# A 70-residue minibinder against a DUF4142 domain

## The site and the starting design

The only tryptophan in this target is its very last residue, in a loop beside a mostly helical binding site. The target is a DUF4142 domain-containing protein from Bradyrhizobium, and the chain used here may be one domain of it.

Target sequence: MTIAGASAAPQGKASKHDQHFLVEAIQGDLSEVKVGQLAQQKAQSDQAKQFGKMLEQDHSDNLNQAQQLADAQGVQAPSEPNSEQKAIYDKLNGLPARNSMPPSRVAW

The tryptophan is W108. Around it, the site mixes apolar residues (F21, A25, V35, A39, F51, M54, L55, L92) with acidic ones (E24, E32, D58) and polar ones (Q47, Q50, N62). The binder was a 70-residue minibinder.

Starting binder sequence: MLVYLFTINFFRRVRKTDNSDDVQDIIDKYEREIERAADDDDDDDGGSKLLRLAEEAPVALLIFLLINDP

A model of the two together, with the target as the first chain:
């Protein structure tokens, strides 16, 4: 799924955009893998567990490919999700799945 | 282009699994944004925006499924 979308044009701008795209792809893959794992652990229905498994597997494969490409291009790859992605993870981790129905909607 | 097709195909699978009004609304919102970003994919910002939307949409659907877990 990770695409080196810009052509390998000899222009510096294309190489900067390729690097930025690759970093973003790796960042997203890291987040999707963690969220998929969390969903598999927290979800009660088979449908939600299967969805989390699909998310983890697809993005783990993509992450490995993107990291190899980053190494080949000498690009520093992130090792953890960014702050927005961590907030999503924390929201999922804080969902009240263990209790009865809350009086209002769960975290927004 | 490949990110766009992957995401649209993913949405088709989700719609077949759960076609509630809330799931449909989430998918419709992201489809509109992804189509707009795909139209801009020739430019630098379009490609990055498309990638971010493709990463966020599955997470948003997962959040919804976890909240509405039967």
């Amino acid at each position: 799924m990770t695409i080196a979308g810009a052509s390998a044009a000899p222009q510096g701008k294309a190489s900067k955009h390729d690097q930025h795209f690759l970093v973003e792809a790796i960042q997203g893959d890291l987040s999707e893998v963690k969220v998929g794992q969390l969903a598999q652990q927290k979800a009660q229905s088979d449908q939600a567990k299967q969805f989390g498994k699909m998310l983890e597997q697809d993005h783990s494969d993509n992450l490995n490919q993107a990291q190899q490409l980053a190494d080949a291009q000498g690009v520093q790859a992130p090792s953890e999700p960014n702050s927005e992605q961590k907030a999503i993870y924390d929201k999922l981790n804080g969902l009240p799945a263990r209790n009865s129905m809350p009086p209002s909607r769960v975290a927004w | 282009m490949l990110v766009y097709l992957f995401t649209i195909n993913f949405f088709r699978r989700v719609r077949k699994t759960d076609n509630s009004d809330d799931v449909q609304d989430i998918i419709d919102k992201y489809e509109r944004e992804i189509e707009r970003a795909a139209d801009d994919d020739d430019d630098d910002d379009g490609g990055s925006k498309l990638l971010r939307l493709a990463e966020e949409a599955p997470v948003a659907l997962l959040i919804f499924l976890l909240i509405n877990d039967p």

Nothing here was measured: the structures are predictions, and each verdict on binding rests on how a structure prediction model rated the interface. The model did not place the starting design firmly on the target. Each mutant was built on the best design so far, the template, and its replacements were carried forward only if it scored above that template.

## The chain ends and helix 3

The first mutant, L2I/D69Y, changed both loop ends of the binder. Neither L2 nor D69 had a dependable contact to lose, because the template had no firm placement. The mutant scored below the template, which was kept. I2 and Y69 were not firmly placed either, so the contacts do not explain the drop.

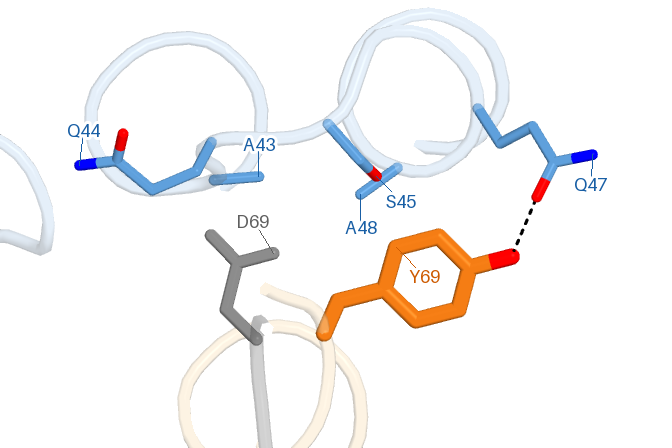
Close-up of D69Y, with the old side chain in gray, the new one in orange and target residues A43, Q44, S45, Q47 and A48 in blue. These views use one predicted model apiece and draw its polar contacts as dashes; some don't hold up in repeat predictions, and the text doesn't count them.

The next mutant carried R52S, on helix 3 of the binder. R52, too, had no reliable contact in the template. The replacement was predicted to be harmless, scoring about level, and the template stayed as it was. S52 made no lasting contact with the target, which fits a position that matters little to the interface.

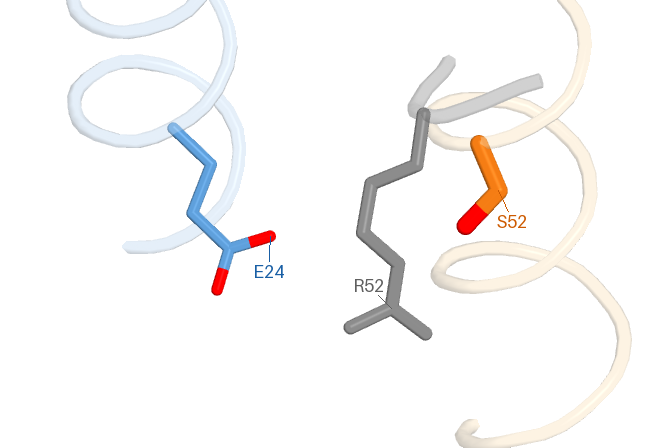
Close-up of R52S, with target residue E24.

V3Y/L62Q paired a change near the start of helix 1 with one on helix 3. Again, no trustworthy contacts were known for V3 or L62. The modelled interaction got weaker, and neither replacement was kept. Without a firm pose for Y3 or Q62, the result cannot be assigned to either.

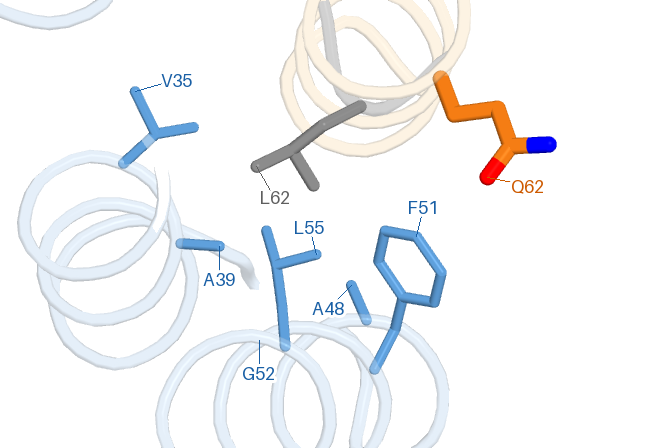
Close-up of L62Q, with target residues V35, A39, A48, F51, G52 and L55.

L2S/L66M returned to the N-terminal loop and added a change near the end of helix 3. Both leucines lacked a settled position against the target. This mutant scored above the template and became the new one. M66 now lay against the target's K42 and A43, while S2 had no steady partner. The pair was tested only together, so the gain belongs to both.

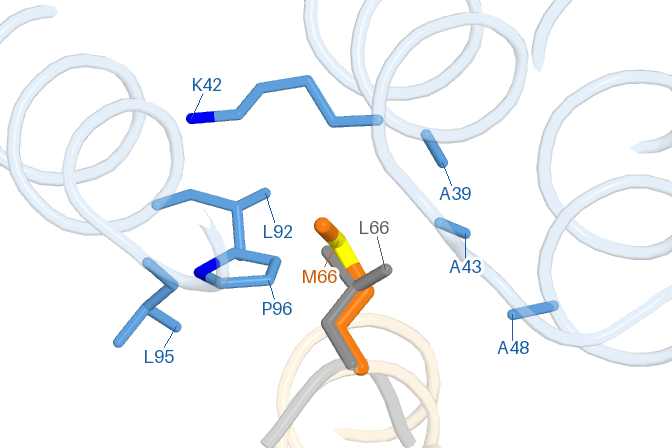
Close-up of L66M, with target residues A39, K42, A43, A48, L92, L95 and P96.

## Around F21, S45 and D58

With this template, contacts could be read at more positions. V3M/E56K/D69Y touched three of them: V3 rested on the target's F21, E56 grazed E32, and the side chain of D69 hydrogen-bonded to S45 and to the backbone of Q44 and S45. The mutant was predicted to be very harmful and was dropped. None of the three new residues was placed with confidence. Tyrosine lacks aspartate's charge, which may have cost the contacts at S45, but the three effects cannot be separated.

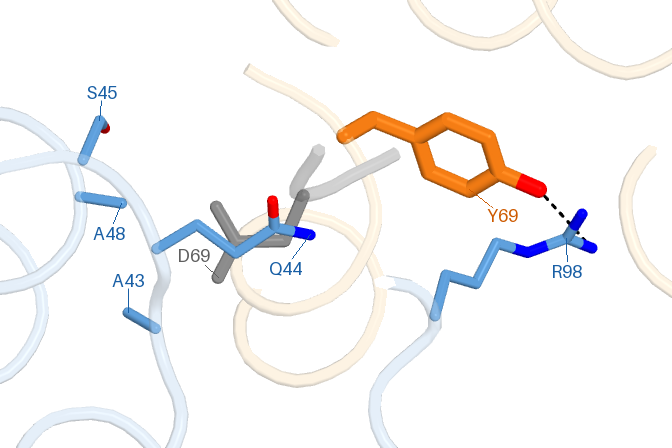
Close-up of D69Y, with target residues A43, Q44, S45, A48 and R98.

M1V/R13N combined a loop residue without steady contacts and a helix 1 residue with clear ones. R13 lay along the target's M54 and formed a salt bridge with D58. The mutant scored below the template, which was retained. N13 had no firm pose. Asparagine carries no charge and cannot replace the salt bridge, a likely contributor to the loss.

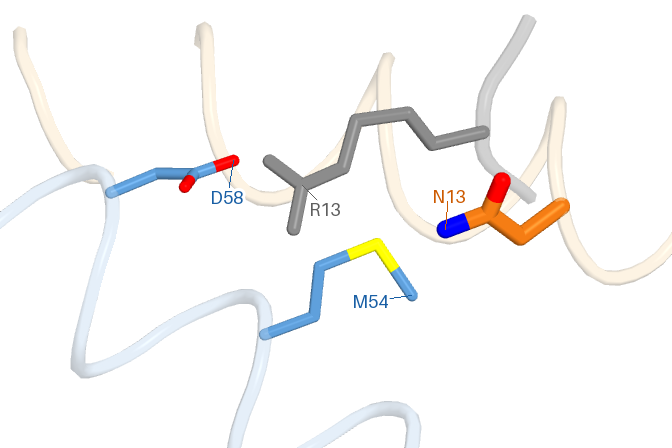
Close-up of R13N, the variant laid onto the earlier design's pose, with target residues M54 and D58.

## The faces on F21 and F51

L51N was a single replacement in helix 3. L51 nestled against the target's F21, E24 and A25. The modelled interaction got much weaker, so leucine stayed. No dependable contact was seen for N51. A polar side chain is probably a poor match for F21 and A25.

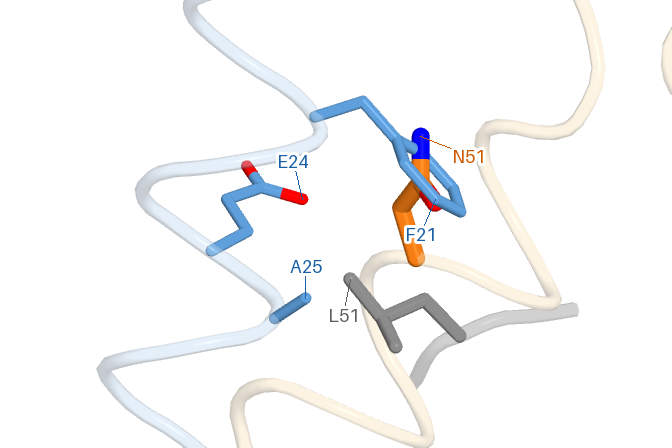
Close-up of L51N, the variant laid onto the earlier design's pose, with target residues F21, E24 and A25.

F10L was also made alone, on helix 1, where F10 covered the target's F51, M54 and L55. It scored far below the template and was not kept. L10 was not confidently placed. Leucine is apolar but smaller and without a ring, so it may fill this surface less well.

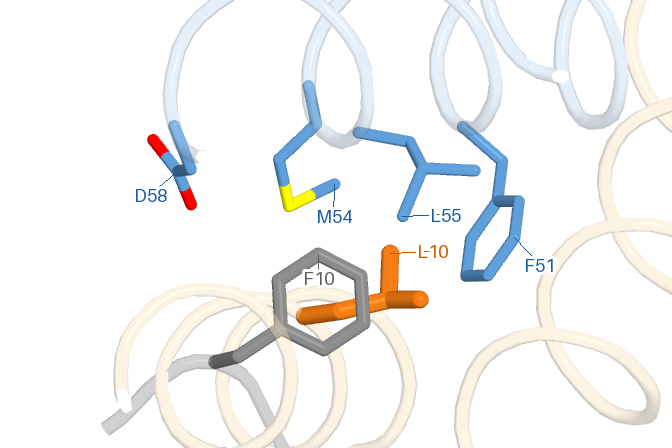
Close-up of F10L, the variant laid onto the earlier design's pose, with target residues F51, M54, L55 and D58.

F10Y tested the same position with the ring preserved. The starting contacts were the same: F51, M54 and L55. This replacement was predicted to be harmful, though less severely than leucine, and phenylalanine remained. Y10 had no reliable pose. The added hydroxyl is polar, which may suit these apolar neighbours poorly.

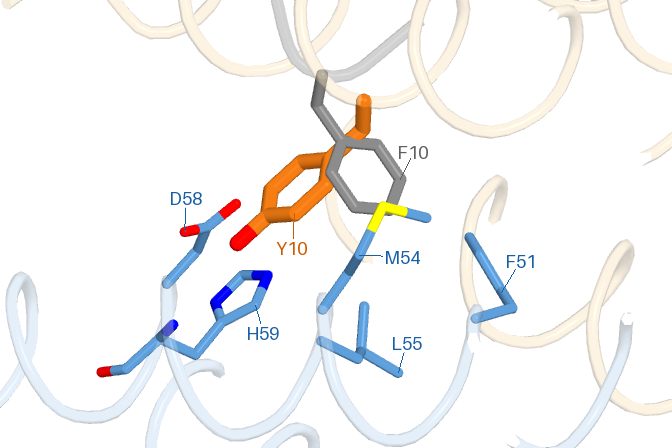
Close-up of F10Y, with target residues F51, M54, L55, D58 and H59.

F10Y/L51D changed both faces at once, F10 over F51, M54 and L55, and L51 over F21, E24 and A25. The mutant fell far below the template and was discarded. Neither new side chain held a firm position. Aspartate would bring a negative charge close to the target's E24, a plausible added penalty, though the pair does not isolate it.

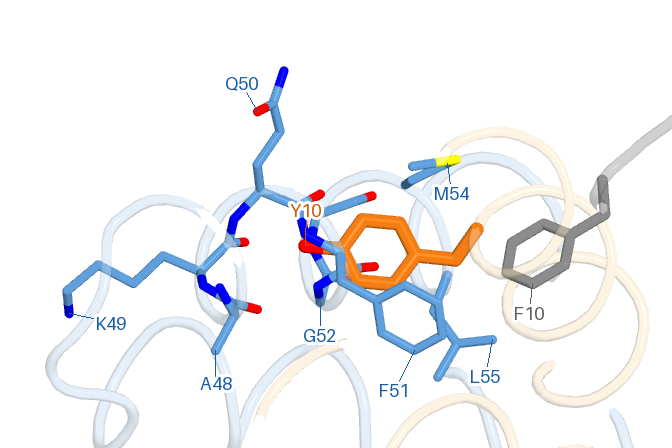
Close-up of F10Y, the variant laid onto the earlier design's pose, with target residues A48, K49, Q50, F51, G52, K53, M54 and L55.

L51R/P58R/D69G placed two arginines on helix 3 and a glycine in the C-terminal loop. L51 had its usual contacts with F21, E24 and A25, P58 touched L55, and D69 hydrogen-bonded at Q44 and S45. The modelled interaction got weaker, and the template was unchanged. No new residue was placed dependably. Arginine's charge is opposite to E24's, yet it also removes leucine's apolar surface; which of the three replacements did most harm is unknown.

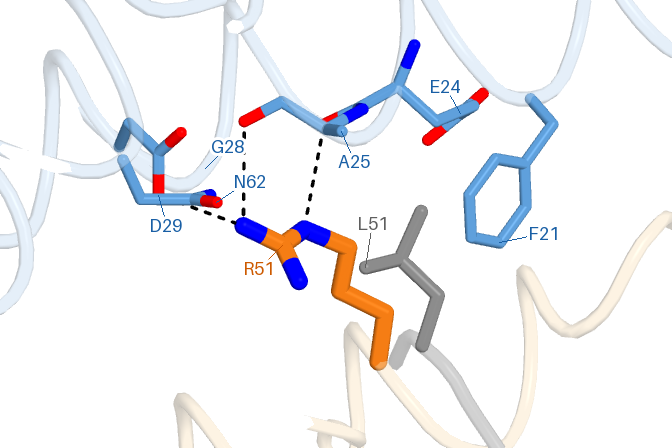
Close-up of L51R, with target residues F21, E24, A25, G28, D29 and N62.

## The C-terminus, the Q47 side and E32

P70A altered the binder's last residue, which had no steady contact with the target. It was predicted to be harmless, scoring about the same, and proline was kept. A70 made no lasting contact either, consistent with a chain end that adds little.

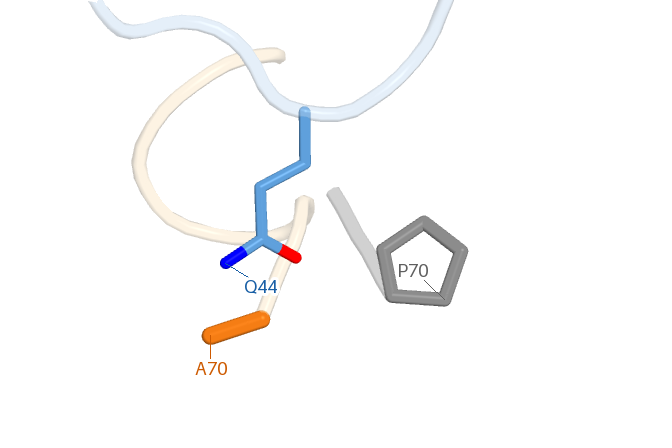
Close-up of P70A, with target residue Q44.

D18F lay at the far end of helix 1. D18 only brushed the target's Q47. The mutant scored above the template, and F18 was carried forward. F18 reached Q47, Q50 and F51, while R13 lost its contact with M54 and M66 its contact with K42. The large aromatic ring probably supplied apolar surface for F51 that aspartate could not.

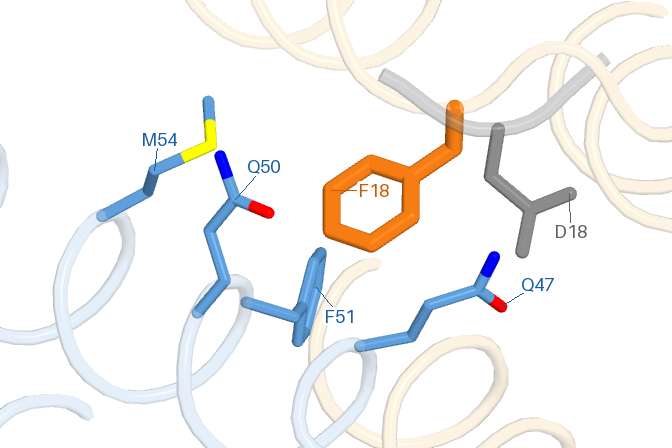
Close-up of D18F, with target residues Q47, Q50, F51 and M54.

P58N replaced a helix 3 proline that now leaned on the target's E32 and L55. The modelled interaction got stronger, making N58 part of the template. N58 hydrogen-bonded to E32 and also touched F51 and L55. Nearby, the backbone of L65 gained a hydrogen bond to S45, its side chain met Q47, and L62 exchanged V35 for A48. Proline's side chain cannot hydrogen-bond, whereas asparagine's can, which likely helped at E32.

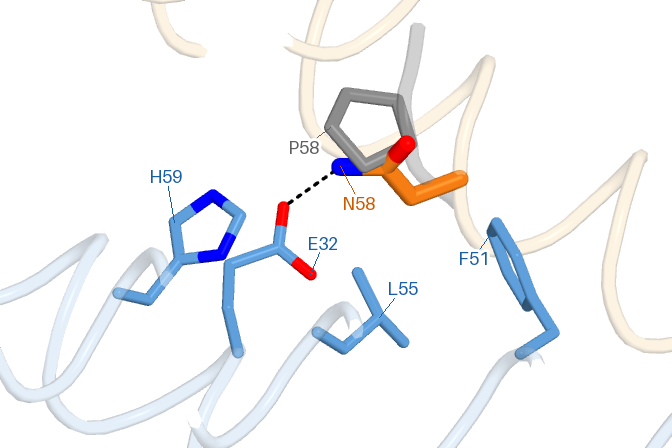
Close-up of P58N, with target residues E32, F51, L55 and H59.

S2D/F18L/L61Y spanned the N-terminal loop, helix 1 and helix 3. S2 had slight contact with the target's T2 and I3, F18 lay over Q47, Q50, F51 and M54, and L61 met F51. The mutant scored far below the template, and none of its changes was kept. L18 kept only Q50, Y61 still met F51, and D2 had no steady contact. Contacts to A48 from L62 and M66 disappeared, as did the L65 backbone hydrogen bond to S45. Leucine's smaller size may explain the contacts lost at position 18, but not necessarily the whole drop.

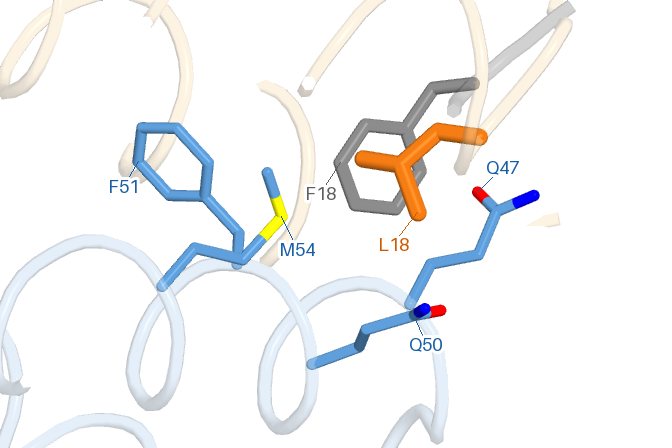
Close-up of F18L, with target residues Q47, Q50, F51 and M54.

## Helix 1 near D58, and the C-terminal loop

F10V revisited F10, which now touched the target's F51, M54, L55 and D58. It was predicted to be very harmful, and phenylalanine stayed. V10 kept only a faint contact with D58. F6 also lost N62, T17 lost M54, and L62 moved from A48 to V35. Valine is much smaller, which probably left the apolar surface uncovered.

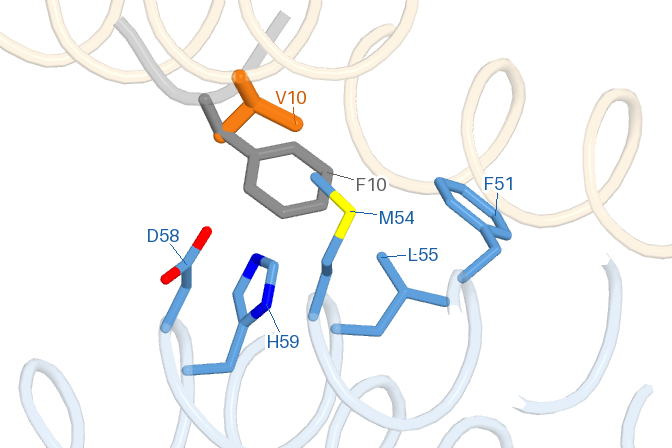
Close-up of F10V, with target residues F51, M54, L55, D58 and H59.

M1Y/F6K/A54L changed the first residue, a helix 1 aromatic and a helix 3 alanine. M1 had no steady contact, F6 lay on the target's D58, H59 and N62, and A54 just met E32. The mutant scored far below the template and was rejected. K6 held only a hydrogen bond to N62, L54 made slight contact with E32 and H59, and Y1 found nothing steady. D69 gained a hydrogen bond to the backbone of S45, but L62 and M66 lost A48, and L65 lost its backbone hydrogen bond to S45. Lysine lacks phenylalanine's broad aromatic surface, a possible cause among three changes.

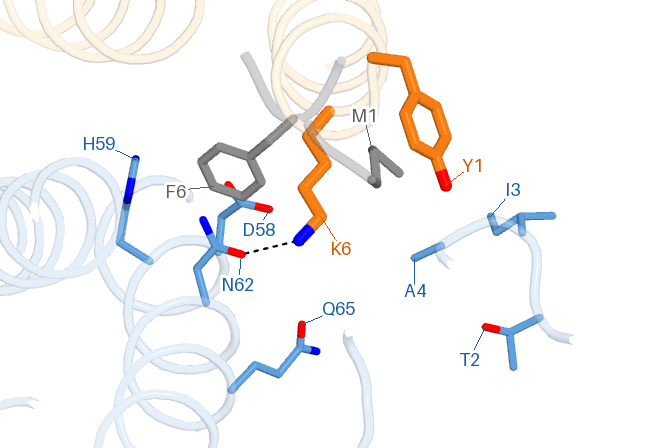
Close-up of F6K and M1Y, with target residues T2, I3, A4, D58, H59, N62 and Q65.

R13K/I67N/D69P joined a helix 1 change to two near the C-terminus. R13 formed its salt bridge with the target's D58, I67 had no steady contact, and the side chain of D69 hydrogen-bonded to S45. The modelled interaction got stronger, and all three replacements entered the template. K13 preserved the salt bridge, as its positive charge allows. N67 lightly touched V106, P69 lost the contact with S45, and V14 gained M54. These contacts do not show which replacement helped.

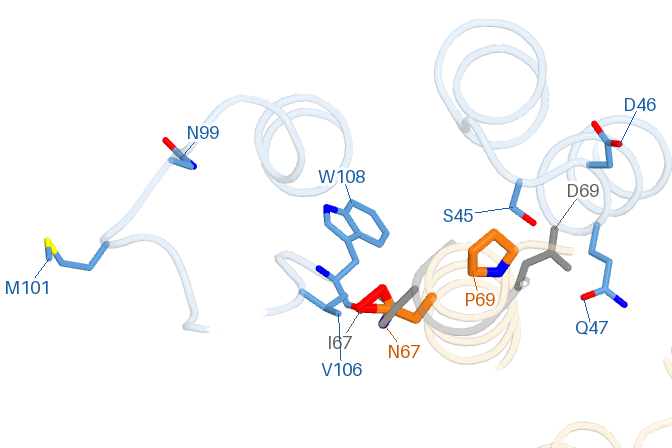
Close-up of D69P and I67N, with target residues S45, D46, Q47, N99, M101, V106 and W108.

## What this target wants from a binder

That mutant was the best overall. It differs from the start by L2S, R13K, D18F, P58N, L66M, I67N and D69P, and scored far above it, with a confidently predicted interface.

Final binder sequence: MSVYLFTINFFRKVRKTFNSDDVQDIIDKYEREIERAADDDDDDDGGSKLLRLAEEANVALLIFLMNNPP

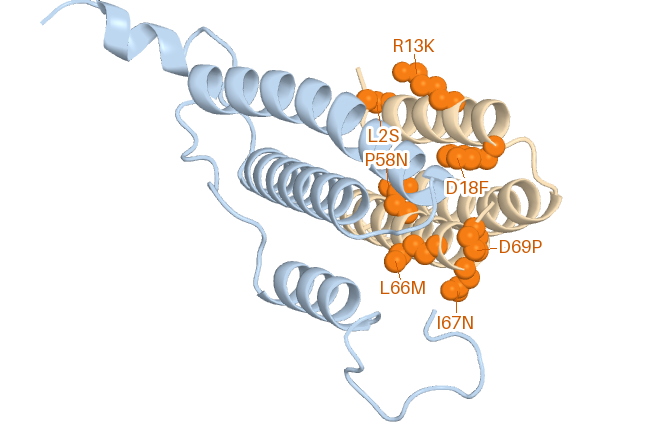
The whole final complex, with the target in pale blue, the binder in pale orange and the side chains that differ from the start as orange spheres.

The predictions favor a binder with two apolar helix faces, fringed by a few well-placed polar groups.

On helix 1, position 10 was the most closely tested. Leucine, valine and tyrosine each scored below phenylalanine when tried alone, so a full-sized, purely apolar ring is favored over F51, M54 and L55. Position 18 also favors phenylalanine: it beat aspartate in a single replacement, while leucine fared badly only alongside other changes. F6 lies on D58, H59 and N62, and its loss to lysine came in a poor triple mutant, so an aromatic there is a reasonable but less certain choice. Position 13 suits a positive charge facing D58. Lysine and arginine both form the salt bridge; asparagine cannot, though it was tested only with M1V.

On helix 3, position 51 favors leucine against F21 and A25. Asparagine failed alone, and aspartate and arginine failed in combinations. L61, L62 and L65 extend the apolar face over F51 and A48, with L62 also reaching L92, while M66 meets A48 and W108. Position 58 favors asparagine, which bonds to E32 and still touches F51 and L55. The final model adds hydrogen bonds from S48 to E24 and from E55 to Q85, but neither position was varied.

Some positions appear forgiving: R52S and P70A changed little. At positions 2, 66, 67 and 69, the favorable replacements came in groups, so their separate value is unknown. The hydrogen bond from D69 to S45 does not look essential, since the best design lacks it.

The main things to avoid, according to these predictions, are shrinking or adding polarity to the ring at position 10, putting polar or charged side chains at position 51, and giving up the positive charge opposite D58.